The target was an ArsC family protein from Alphaproteobacteria.

Target sequence: MSMAATMKNNLTIYALKTCDSSKKAISSLRVAGHEVLVVDVRADGVSDDLLASWLALHGADVMINRKSTTWRNFDEATKAESPLALLRAHPTLMKRPVIVDGDHVHVGWGKDVQTAFSI

Starting nanobody, numbered sequentially along the chain: QLQLVESGGGLVQAGGSMRLSCAASGSIGSHLVGWHRQAPGKQRELVAAILGGSTYYDDSVKGRFTISRDNTKNTVYLQMNSLKVEDTAVYYCARSSTYRYPVEIYWGQGTQVTVSS

All structures and binding effects here were computed, and only experiments could confirm them.

In the first trial, predicted binding with Y99F and I105Y worsened sharply. In the binder's CDR3, Y99 had rested against target V100 and G102, while I105 had grazed target D49. One edit removed a hydroxyl and the other added a bulky ring, but no reliable pose emerged to show which mattered. The starting design remained the incumbent.

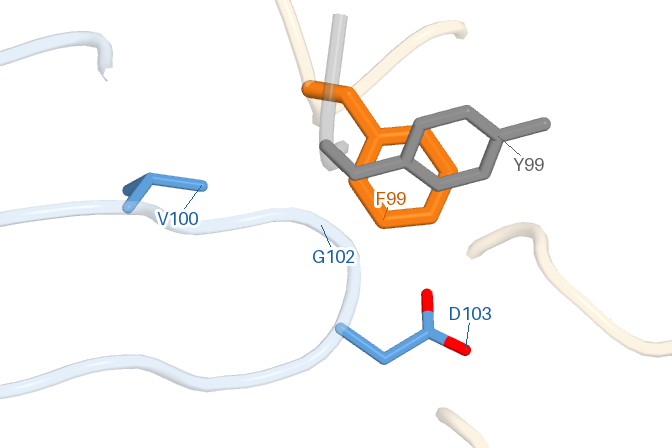
Y99F beside target V100, G102 and D103, with the old side chain gray, the new one orange and target residues blue. Dashes in these pictures mark polar contacts in a single prediction; the text follows the consensus of the predictions, so the two can differ.

Introducing Y56D and T98A gave a steep decline in predicted binding. Y56 in CDR2 had covered target A52, L55 and L84, and T98 in CDR3 had met target L50 and S53. The binder now sat differently, with D56 against target M1 and A98 brushing target M7. A carboxylate probably suited the nonpolar patch poorly, though shrinking residue 98 may also have contributed.

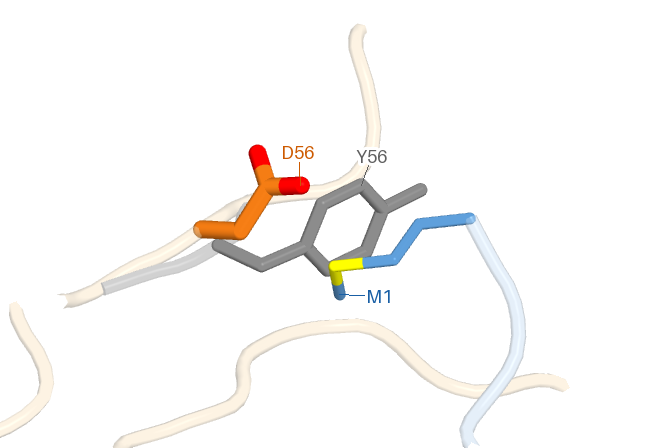
Y56D near target M1, with the old binder laid onto the new pose.

When introduced into this binder, Y56F and R100Q severely impaired modelled binding. F56 retained the ring that had covered target A52, L55 and L84, and CDR3's R100 had only skimmed target Y14. The variant could not be placed reliably, and the old contacts did not explain so large a loss.

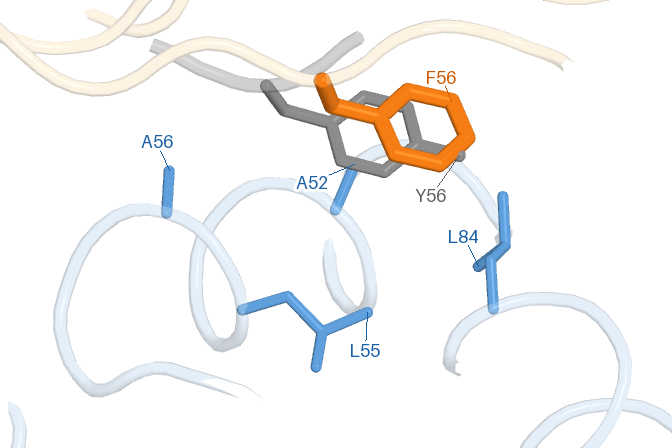
Y56F with target A52, L55, A56 and L84.

What T55I and Y99W did to predicted binding was weaken it greatly. Binder T55 had hardly reached target A56, whereas Y99 had lain against target V100 and G102. Tryptophan may have been too large there, but without a dependable pose that remained a guess.

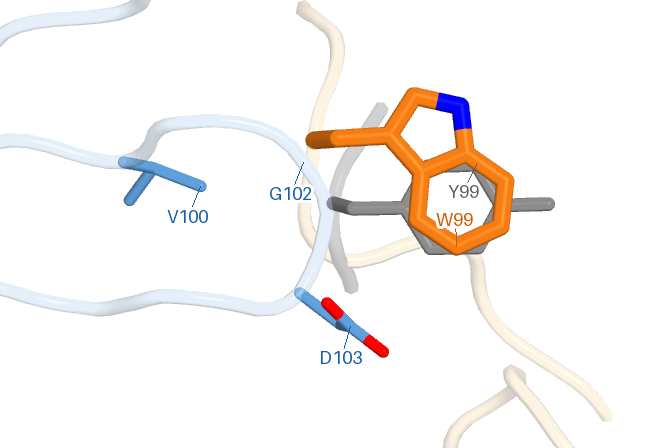
Y99W with target V100, G102 and D103.

Computed binding with Y101H, V103L and I105Y, all in CDR3, worsened greatly. Y101 had spanned target Y14, L37 and V39, V103 had touched target L50, and I105 had skirted target D49. No credible pose remained. The smaller, more polar histidine plausibly covered the hydrophobic strand residues less well.

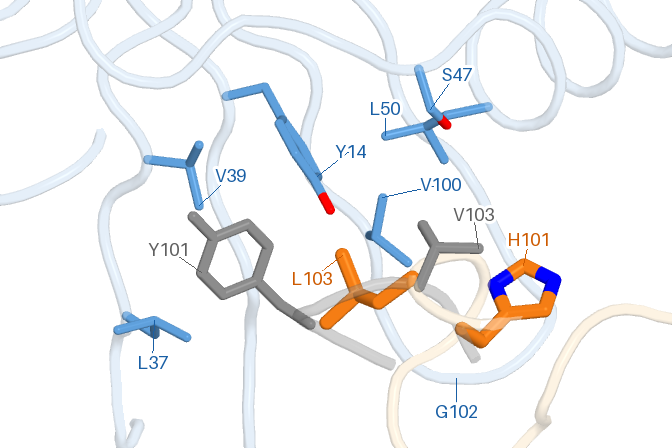
Y101H and V103L, laid onto the earlier pose, near target Y14, L37, V39 and L50.

Introducing Y99F, Y101H and I105Y brought a large decline in predicted binding and left the pose uncertain. This altered both tyrosines through which CDR3 had met the target's strands, around V100 and L37. Each edit had appeared in an earlier losing trial, but never alone.

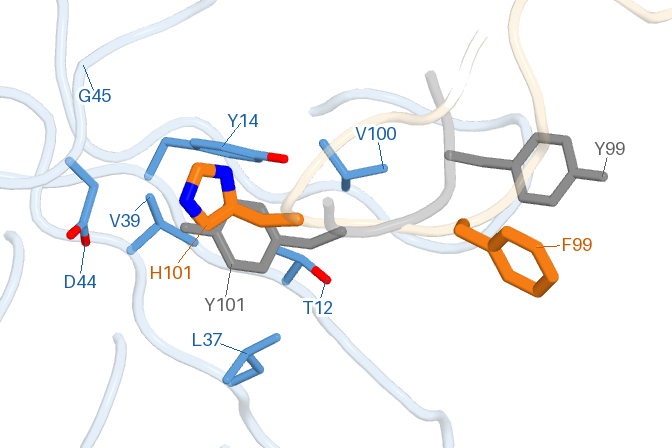
Y99F and Y101H, laid onto the earlier pose, near target Y14, L37, V39 and V100.

When introduced together, L51I, S96V and T98I improved predicted binding. I51 in CDR2 kept target L57 but let go of S53. V96 still lay against target D49, having lost serine's hydrogen bond to it, and the binder's framework H36 now formed one instead. I98 retained target L50 and S53, perhaps matching the leucine better without threonine's hydroxyl. No edit could be credited separately, and all were carried into the new incumbent.

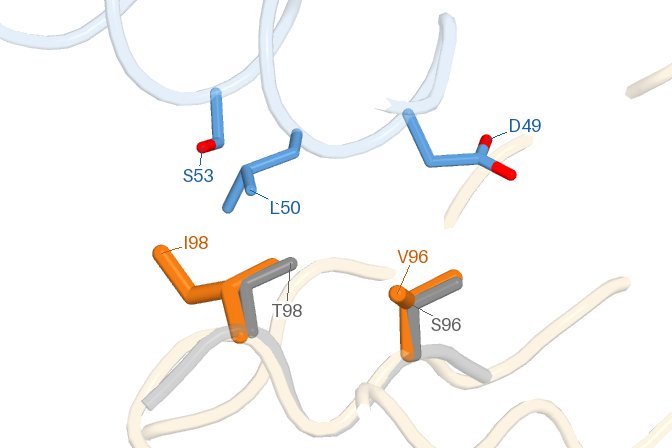
T98I and S96V with target D49, L50 and S53.

What I98V and R100L did to predicted binding was strengthen it. Binder V98 held target L50 and S53 with a smaller side chain, and L100 grazed target Y14 as arginine had. These unchanged contacts did not explain the gain, which might have reflected an easier fit or the removed charge. This variant became the incumbent.

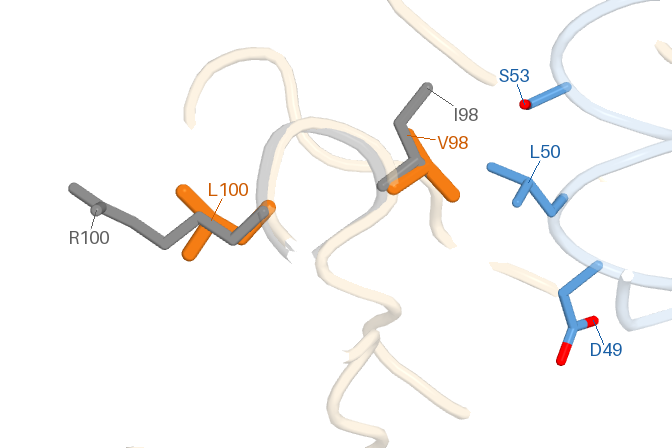
I98V and R100L with target D49, L50 and S53.

Modelled binding with S30D, L32V and I51Y worsened sharply. In CDR1, D30 lost serine's faint contact with target D103, possibly through charge repulsion. V32 added target D49, Y51 added target S53, and framework H36 and L46 pressed in around target D49. However, binder V98 lost target S53, and Y99 lost target V100 and D103. The new contacts apparently could not offset a loosened CDR3.

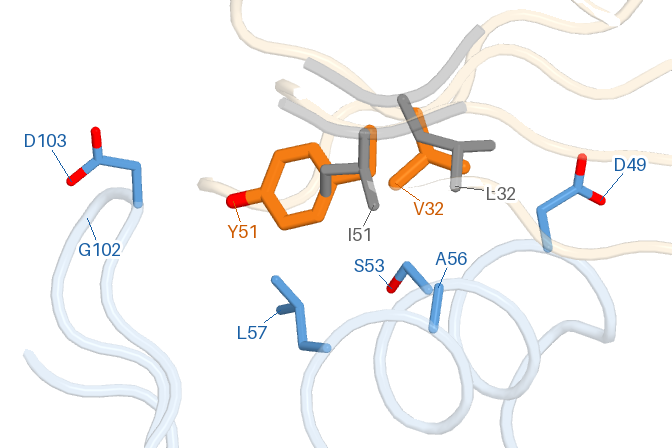
I51Y and L32V with target D49, S53, A56 and L57.

Introducing T55W and Y101L produced a steep fall in predicted binding, with no trustworthy pose. The incumbent's Y101 had stretched across target T12, L37 and V39, a surface leucine may have been too small to cover. Tryptophan could also have crowded target A56, which T55 had only brushed.

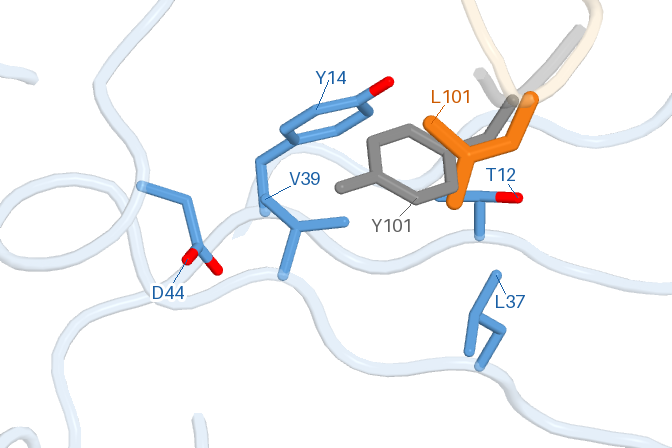
Y101L with target T12, Y14, L37 and V39.

When introduced into the incumbent, S54N and Y99G impaired computed binding. N54 in CDR2 kept target A56 and added L57. But where Y99 had engaged target V100, G102, D103 and V105, glycine scarcely reached V100 and G102, and binder V98 also lost target S53. Removing the ring was the likelier cause.

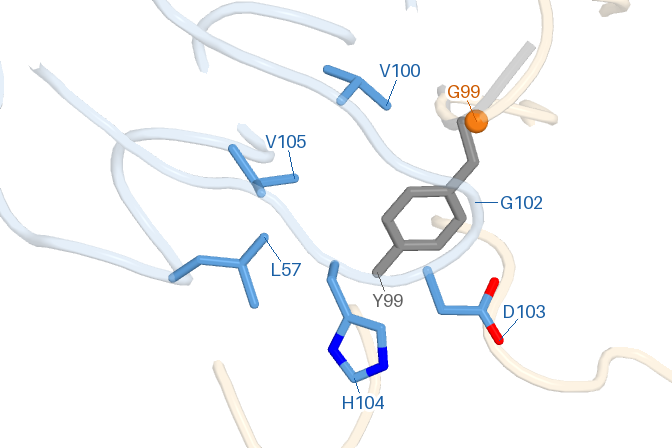
Y99G with target V100, G102, D103 and V105.

What I51L and V98T did to predicted binding was weaken it severely. Both restored starting residues: L51 regained target S53, while T98 kept only target L50. Binder L46 reached target D48 and D49, and Y101 hydrogen-bonded to target D44, yet Y99 came away from target V100, G102 and D103. Small edits thus seemed able to unseat an aromatic residue they had left intact.

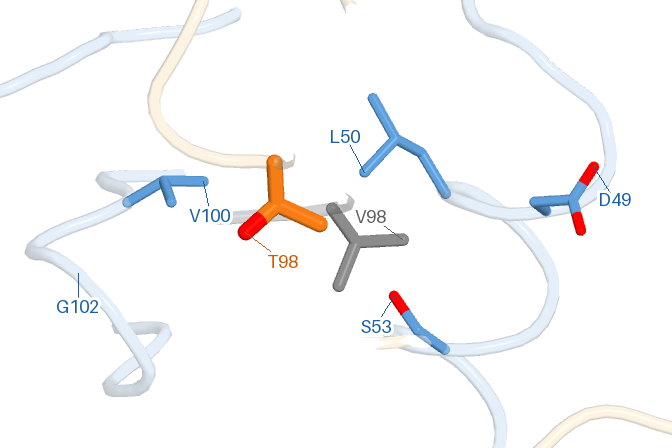
V98T with target D49, L50, S53, V100 and G102.

Expected binding with Y56F and V98S worsened greatly, and the pose was unresolved. Serine put a small polar group where valine had met target L50 and S53, probably a poorer match. Y56F again removed the hydroxyl from the ring beside target A52, L55 and L84, so either edit could have been responsible.

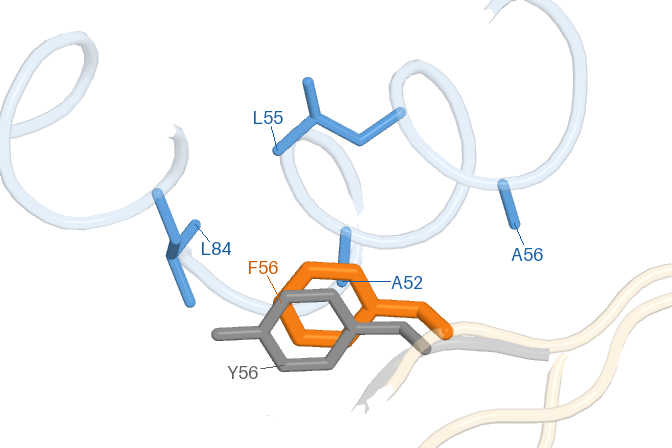
Y56F beside target A52, L55, A56 and L84.

Introducing V98L and L100V gave a large decline in modelled binding. Binder L98 still touched target L50 and S53, and I51 gained target S53, but binder residue 100 lost its glancing contact with target Y14, and Y99 lost target V105. Leucine's different branching may have shifted CDR3, though these modest changes hardly explained the size of the drop.

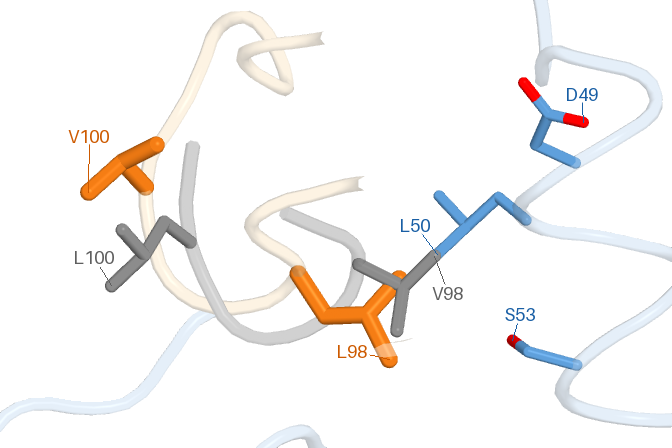
V98L and L100V with target D49, L50 and S53.

When introduced into this binder, S30N and T55F greatly impaired predicted binding. The original residues had made only marginal contact with target D103 and A56, respectively. With no reliable new pose, the contacts offered no explanation.

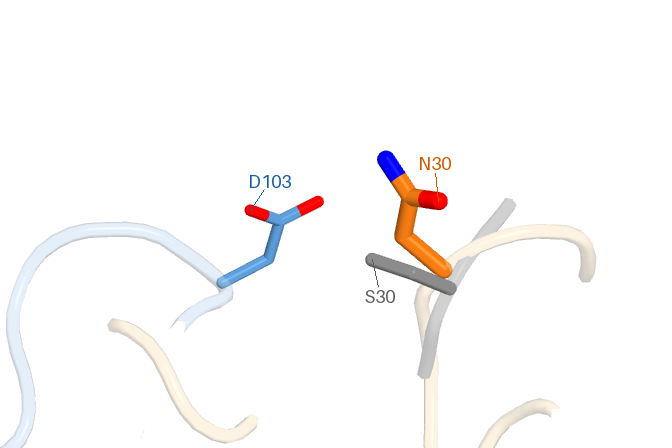
S30N, laid onto the earlier pose, near target D103.

What S30D, L32F and Y101D did to computed binding was weaken it drastically, leaving no convincing pose. The edits put an acid near target D103, enlarged the residue against target S53, and replaced the ring on target T12, L37 and V39 with a charge. Any of these could have disrupted the fit.

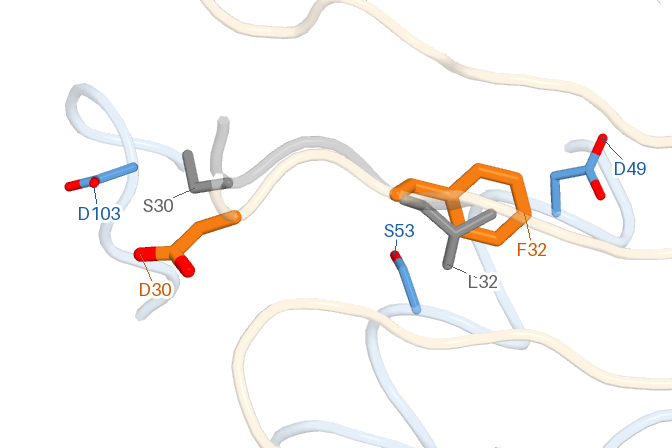
L32F and S30D, laid onto the earlier pose, near target D49, S53 and D103.

The best design overall came from the eighth trial. It differed from the start by L51I, S96V, T98V and R100L, and had far better predicted binding and a confidently modelled interface.

Final sequence: QLQLVESGGGLVQAGGSMRLSCAASGSIGSHLVGWHRQAPGKQRELVAAIIGGSTYYDDSVKGRFTISRDNTKNTVYLQMNSLKVEDTAVYYCARVSVYLYPVEIYWGQGTQVTVSS

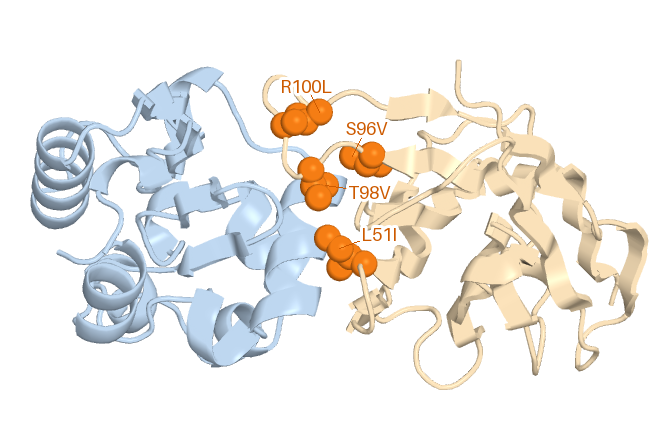
The final complex, with the target pale blue, the binder pale orange and side chains that differ from the start as orange spheres.

For this target, the predictions favored compact hydrophobic side chains against the helix running through D49 to L57. Binder I51 met target L57, L32 met target S53, and V96 met target D49, for which binder H36 supplied a hydrogen bond. At binder position 98, facing target L50 and S53, the better designs carried nonpolar, beta-branched valine or isoleucine. The best also kept the small S54 against target A56 and had leucine at binder position 100.

Around that core, the predictions favored keeping the binder's tyrosines: Y56 on target A52, L55 and L84, Y99 on target V100, G102, D103 and V105, and Y101 on target T12, L37 and V39. They disfavored variants that replaced these rings, even conservatively, or gained contacts elsewhere while loosening Y99. Variants with a bulkier binder residue 55 or a replacement for S30 also fared poorly. Because edits always came in groups, these preferences were inferences from combinations.